Interviewer: The target is a serine acetyltransferase from Lactobacillaceae: MDCWGGFSINHYGGIVIGQGAHIGENFNIRHNTTIGHVNGKNPTIGNNVTLGADVDIIGGITIGDDAMVGAGAVVVKDVAPHEIVAGNPAKVIGYTKGHPQI

The starting design is an 87-residue minibinder: SPSDEELEEDVREVLTESIANLKAAVEKGNEKAIKTYQEGIKEEGQALSGATLKAYKKVLKKQIKKAKNKRLKKILKDILKEVEAAQ

Modelled complex:
Amino acid sequence: MDCWGGFSINHYGGIVIGQGAHIGENFNIRHNTTIGHVNGKNPTIGNNVTLGADVDIIGGITIGDDAMVGAGAVVVKDVAPHEIVAGNPAKVIGYTKGHPQI
Amino acid sequence: SPSDEELEEDVREVLTESIANLKAAVEKGNEKAIKTYQEGIKEEGQALSGATLKAYKKVLKKQIKKAKNKRLKKILKDILKEVEAAQ
């Protein structure tokens, strides 16, 4: 498991982080969340990312800086910086502070 | 990038589904799931702004009015209160 600076886990059980995941600074994660690889492809998670409870990030998905993933989301494609995604499959529902509006 | 109208529609769809999951958890008495969905719905609303927050609040208010279960109604009201307080 490779972690790049400022890493905070709120451990209420069920957190799985697979080897080879690349995680940026100030990562916030809730319980029952899985970060793992598929077919040798590992997720990349940027800085200041928040994952809600019961989130699955699997495979070669990139989650950009300052993104937020809502509880229970199933992330099936890349999440751009500052995106807020939620649902199954996850959809963009808004943007975090600092997102250019144009 | 999705349009504002597309974002609003997706907010309505996602939030409606999340509240349905919360309702089911309340009906089953699944306290862990209740806490998870309540916190998740609240955190989403606290992170939203502009048109999507407006759409979120509109759906939440409609669901509060529609809710027949007293506990569900209270949870949704508490979520709305906390989301509005964070603005």

Where do they meet?

Designer: The binder's first helix lies against the target's strand residues K91, V92 and I93. Its second helix reaches the target's loop residues R30, H31, M68 and G70. These structures, like every gain, loss or tie we discuss, are computed estimates rather than measurements. Each candidate is compared with the baseline, the best design so far.

Interviewer: Binder E13 forms a salt bridge with target K91. What happens with E to W at position 13?

Designer: The modelled interaction gets much weaker, and the binder has no reliable placement. Tryptophan cannot pair with lysine's charge as glutamate does, so the lost bridge or the added bulk may be responsible.

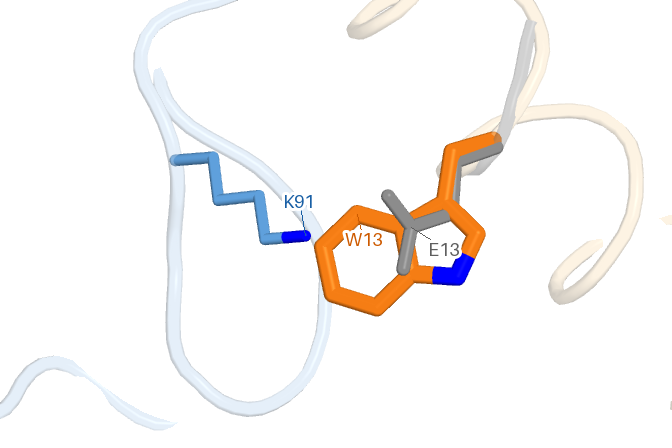
E to W at position 13 beside target K91, overlaid on the baseline pose, with the old side chain gray, the new one orange and target residues blue. Throughout, dashed lines are the polar contacts of just the one model drawn; the description keeps to bonds found in a majority of the models.

Interviewer: Next come T to I at position 36, E to D at 44 and L to I at 48. The original residues hydrogen-bond to target H31, rest on target G70 and lean on target I93, respectively.

Designer: Together they make the modelled interaction far weaker, leaving no dependable pose. They remove a hydroxyl, shorten an acid and shift a branch point, but I can't separate those effects.

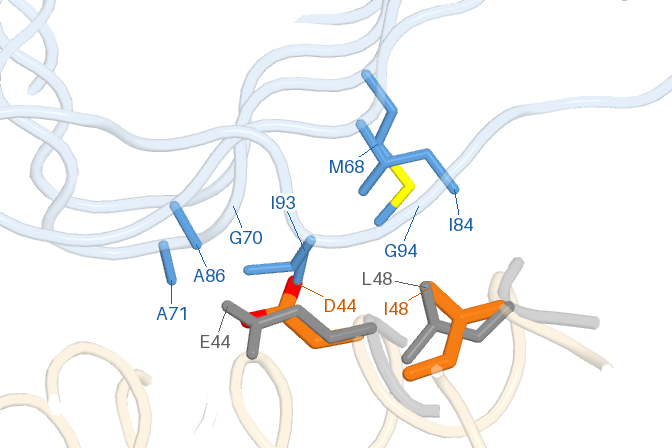
E to D at position 44 and L to I at 48, with target M68, G70 and I93.

Interviewer: What about V to S at position 11, K to L at 32 and E to R at 44? Binder V11 sits against target I93, K32 grazes the target's N32, and E44 meets target G70.

Designer: Again the modelled interaction is much weaker, with the pose unresolved. Serine gives up hydrophobic surface and arginine reverses a charge. Either could hurt, and the leucine may contribute too.

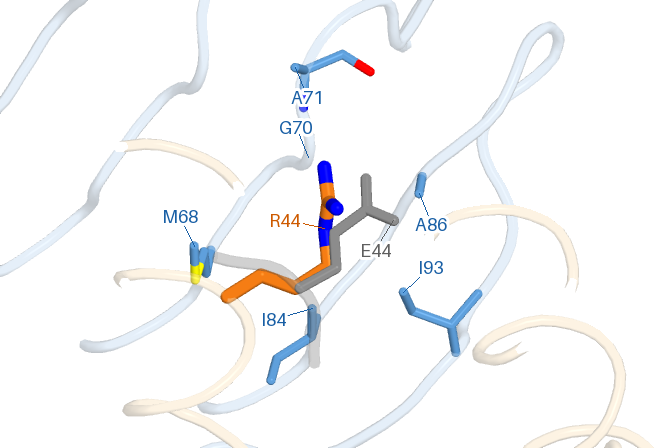
E to R at position 44, with target M68, G70 and I93.

Interviewer: Another candidate has E to L at position 44, L to W at 48 and T to F at 52. Binder E44 touches target G70, while L48 and T52 touch target I93.

Designer: It weakens the modelled interaction sharply, and no trustworthy arrangement emerges. Two aromatic rings may overcrowd the space around target I93, though that is a guess.

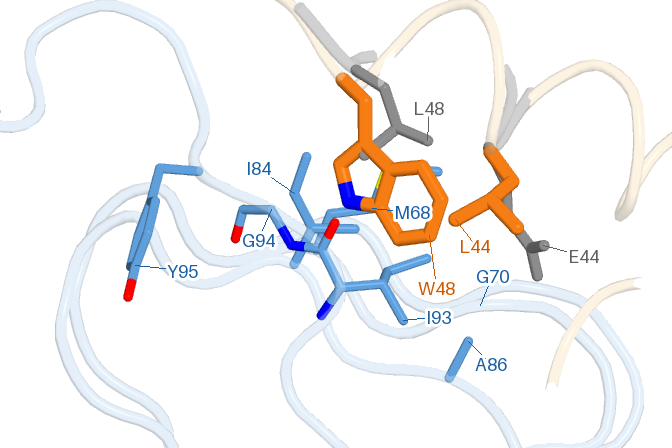
E to L at position 44 and L to W at 48, overlaid on the baseline pose, with target G70, I93 and Y95.

Interviewer: Binder D10 lies against target K91. How does D to W at position 10 fare?

Designer: The modelled interaction becomes far weaker. The binder's position is too uncertain to read contacts, but a large indole may fit poorly beside the target strand.

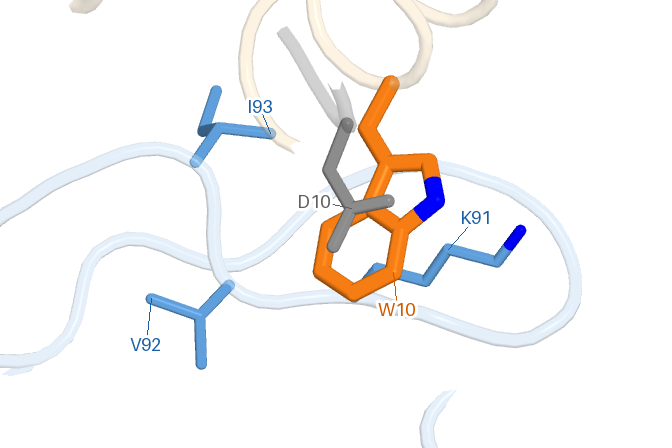
D to W at position 10, with target K91, V92 and I93.

Interviewer: Take D to M at position 10, E to W at 13 and E to W at 43. Binder D10 touches target K91, E13 bridges to it, and E43 bridges to target R30.

Designer: The result is a much weaker modelled interaction and no settled pose. Both salt bridges lose their acids. W13 is already damaging alone, so we learn little about the other mutations.

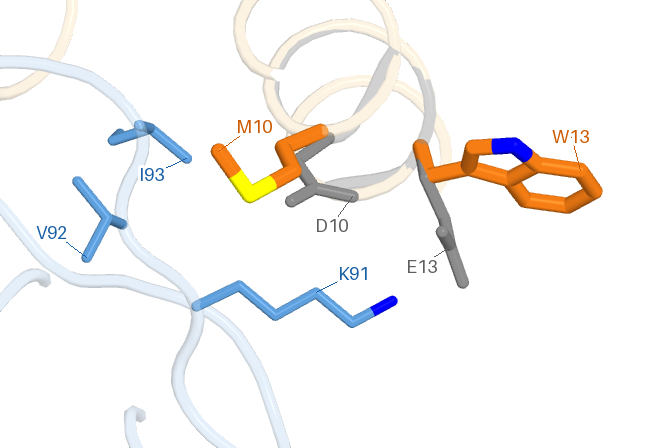
D to M at position 10 and E to W at 13, overlaid on the baseline pose, with target K91, V92 and I93.

Interviewer: And D to N at position 10, where the aspartate rests against target K91?

Designer: The modelled interaction gets much stronger, and this becomes the baseline. Binder N10 keeps the K91 contact and adds a hydrogen bond to the backbone of target V92. Binder V14 now reaches K91 too. Asparagine is about the size of aspartate, but its amide can donate a hydrogen bond. That probably suits an exposed strand edge and helps hold the helix in place.

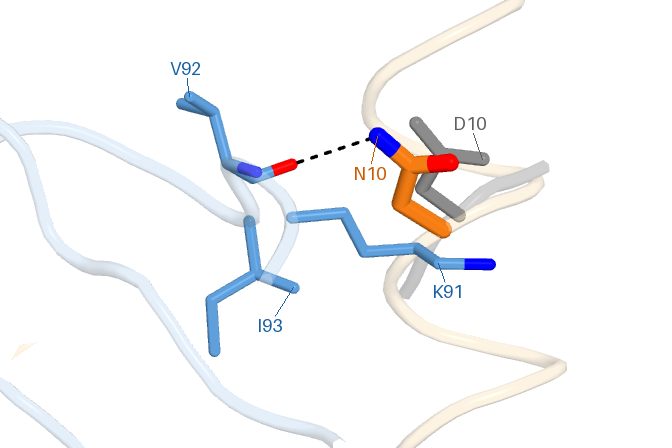
D to N at position 10, with target K91, V92 and I93.

Interviewer: On that baseline, consider E to M at position 43, E to A at 44 and A to I at 47. The old residues bridge to target R30, touch target G70 and touch target M68, respectively.

Designer: The modelled interaction is weaker. Binder M43 settles against target G70, A44 only brushes target I93, and I47 contacts target M68 and I84. The added hydrophobic contact may not repay the lost salt bridge and the trimmed side chain at 44.

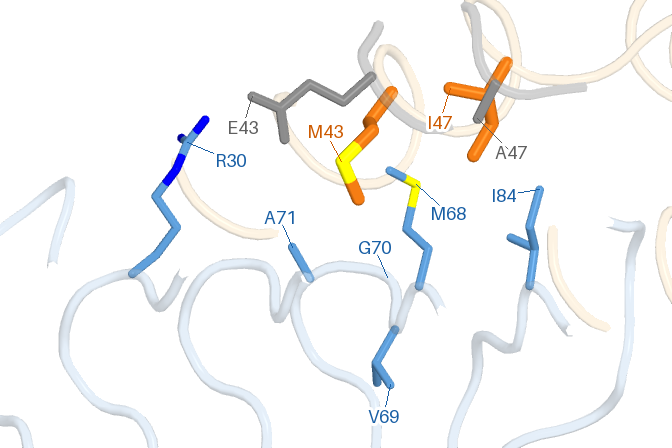
A to I at position 47 and E to M at 43, with target R30, M68, G70 and I84.

Interviewer: Binder N10 touches target K91 and bonds to the target's V92 backbone. What does N to Y at position 10 do?

Designer: It makes the modelled interaction far weaker, with no credible placement. Tyrosine can form hydrogen bonds, but its hydroxyl sits at the far end of a ring, probably too distant to replace the amide. Tryptophan's result also suggests that bulk is unwelcome here.

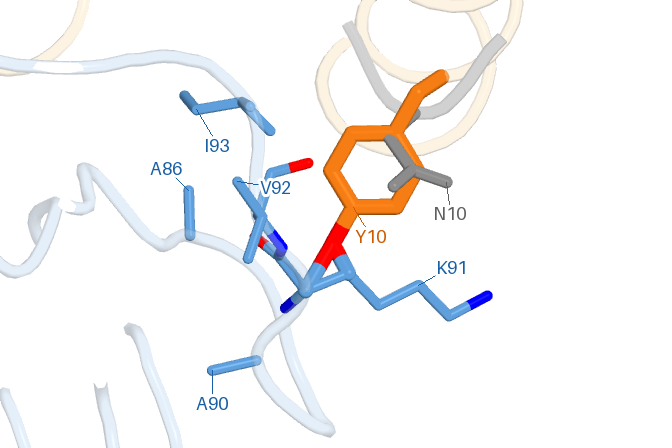
N to Y at position 10, with target K91, V92 and I93.

Interviewer: Binder T36 hydrogen-bonds to target H31. What about T to V at position 36?

Designer: The modelled interaction is essentially unchanged, so the baseline stays. Valine has threonine's shape without the hydroxyl, and it nestles against target A53. That nonpolar contact may offset the lost hydrogen bond.

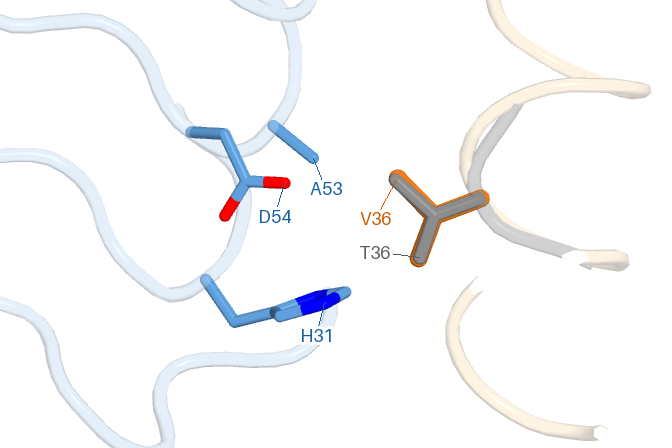
T to V at position 36, with target H31, A53 and D54.

Interviewer: Now L to E at position 7, N to E at 10 and E to W at 44. Binder L7 covers target V92 and I93, N10 engages target K91 and the V92 backbone, and E44 touches target G70.

Designer: A much weaker modelled interaction follows, without a reliable pose. Plausible costs include a charge against hydrophobic residues, the missing amide and extra bulk at 44, but none is isolated.

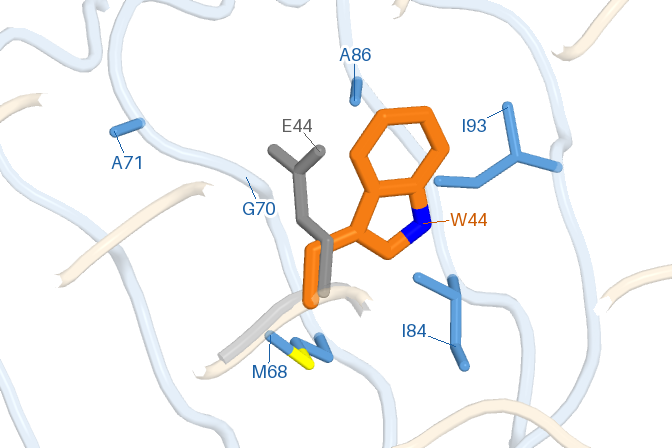
E to W at position 44, overlaid on the baseline pose, with target M68, G70 and I93.

Interviewer: In this baseline, binder K32 has no consistent target contact. How about K to R at position 32?

Designer: The modelled interaction holds about level, and the mutation isn't kept. Arginine merely skims the target's N32, apparently preserving the charge without finding a partner.

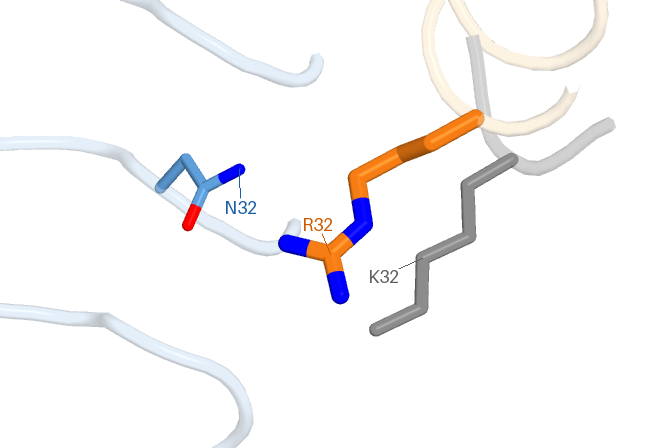
K to R at position 32, with target N32.

Interviewer: Suppose K to R at position 32 and T to V at 36 come with A to K at 33. Binder K32 and A33 lack lasting contacts, and T36 bonds to target H31.

Designer: The modelled interaction gets stronger, and all three enter the baseline. Binder R32 and K33 both form salt bridges with target D54, while V36 lies against target A53 and D54. Positive charge around that aspartate probably explains the gain. The mutations at 32 and 36 are each neutral alone, which points toward K33, but it never appears alone and may need its neighbours.

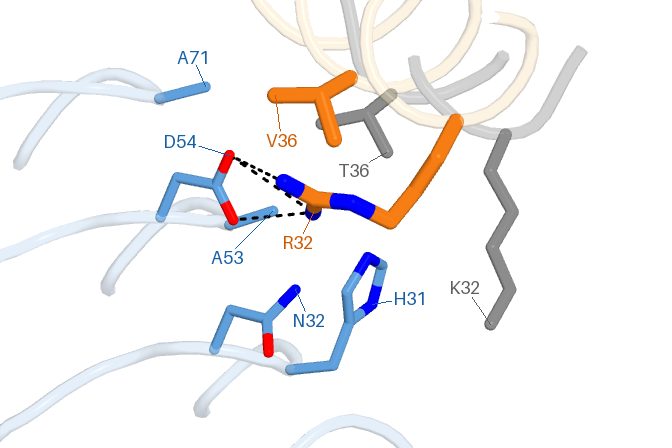
T to V at position 36 and K to R at 32, with target H31, A53 and D54.

Interviewer: From there, take R to F at position 32, V to N at 36 and E to T at 44. Binder R32 bridges to target D54, V36 contacts target A53 and D54, and E44 now rests on target I93.

Designer: That weakens the modelled interaction. Binder F32 leans on target H31, N36 retains only A53, and T44 lightly brushes target M68, G70, I84 and I93. The lost salt bridge and looser packing are likely contributors.

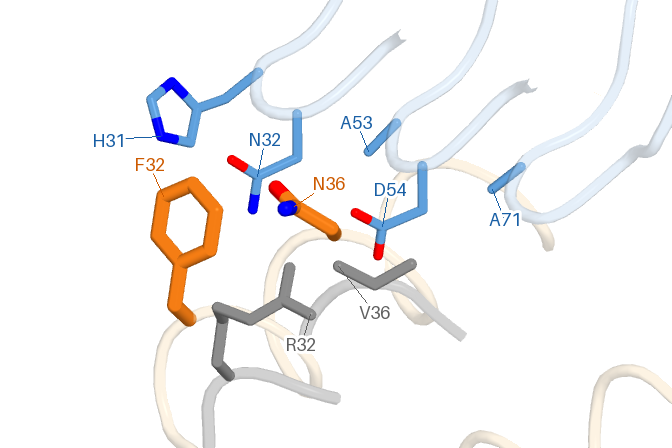
V to N at position 36 and R to F at 32, with target H31, A53 and D54.

Interviewer: Binder S49 sits in a loop with no regular target contact. What comes of S to R at position 49?

Designer: There is no appreciable change in the modelled interaction, and the baseline stands. Arginine finds no steady partner either, presumably because this position lies off the interface.

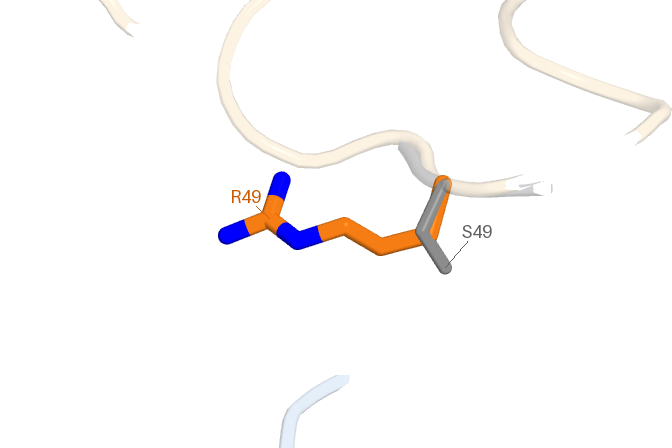
S to R at position 49, with no target residue near enough to draw.

Interviewer: Consider N to D at position 10, E to D at 13 and E to D at 44. Binder N10 touches target K91 and bonds to the V92 backbone, E13 bridges to K91, and E44 contacts target I93.

Designer: The modelled interaction comes out weaker, so these aren't kept. Binder D10 still touches K91, D13 keeps the bridge and D44 still meets I93, but the backbone hydrogen bond disappears. That is the likeliest cause, given the earlier single mutation at 10, though the shortened acids may also matter.

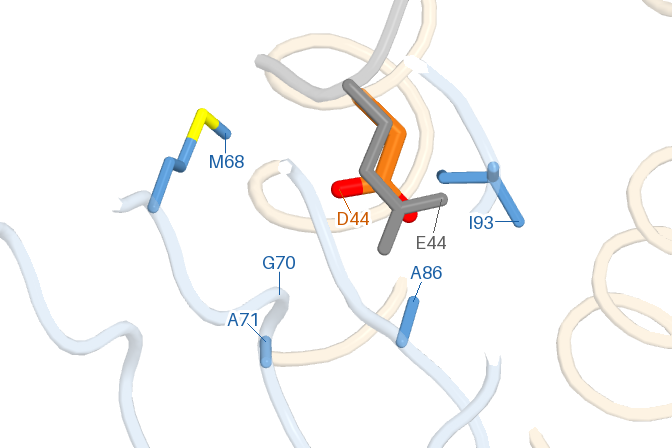
E to D at position 44, with target M68, G70 and I93.

Interviewer: Which design is best overall?

Designer: It carries D to N at position 10, K to R at 32, A to K at 33 and T to V at 36. Its modelled interaction is much stronger than the starting design's, and its interface is predicted with confidence. The sequence is: SPSDEELEENVREVLTESIANLKAAVEKGNERKIKVYQEGIKEEGQALSGATLKAYKKVLKKQIKKAKNKRLKKILKDILKEVEAAQ

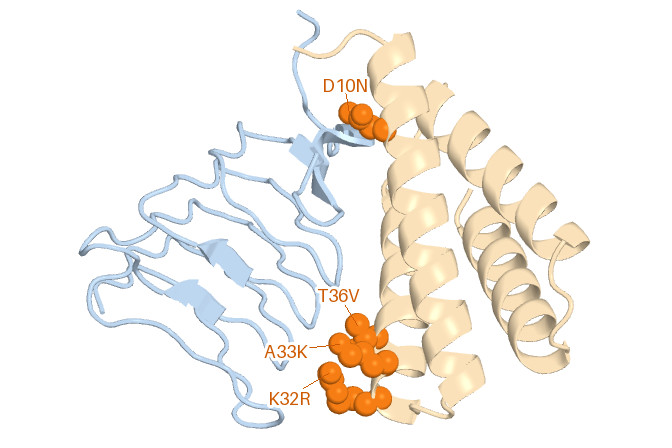
The final complex, with the target pale blue, the binder pale orange and side chains that differ from the start as orange spheres.

Interviewer: What does this target want from a binder?

Designer: Most clearly, the predictions favor a small amide at binder position 10, bonding to the backbone of target V92. They also favor positive side chains at 32 and 33 facing target D54, with a compact valine at 36 beside target A53, supported as a group.

The best model keeps acids at binder 13 and 43, paired with target K91 and R30. Binder L7, V11, V14 and L48 provide hydrophobic cover for target I93, and the small A47 meets target M68. Binder E44 also rests on I93. Every candidate replacing it has a weaker modelled interaction, but always alongside other mutations.

The predictions argue against large aromatics at 10, tryptophan at 13 and a return to aspartate at 10. More tentatively, they discourage giving up the salt bridges or putting polar side chains at 7 and 11, against the target's hydrophobic patch.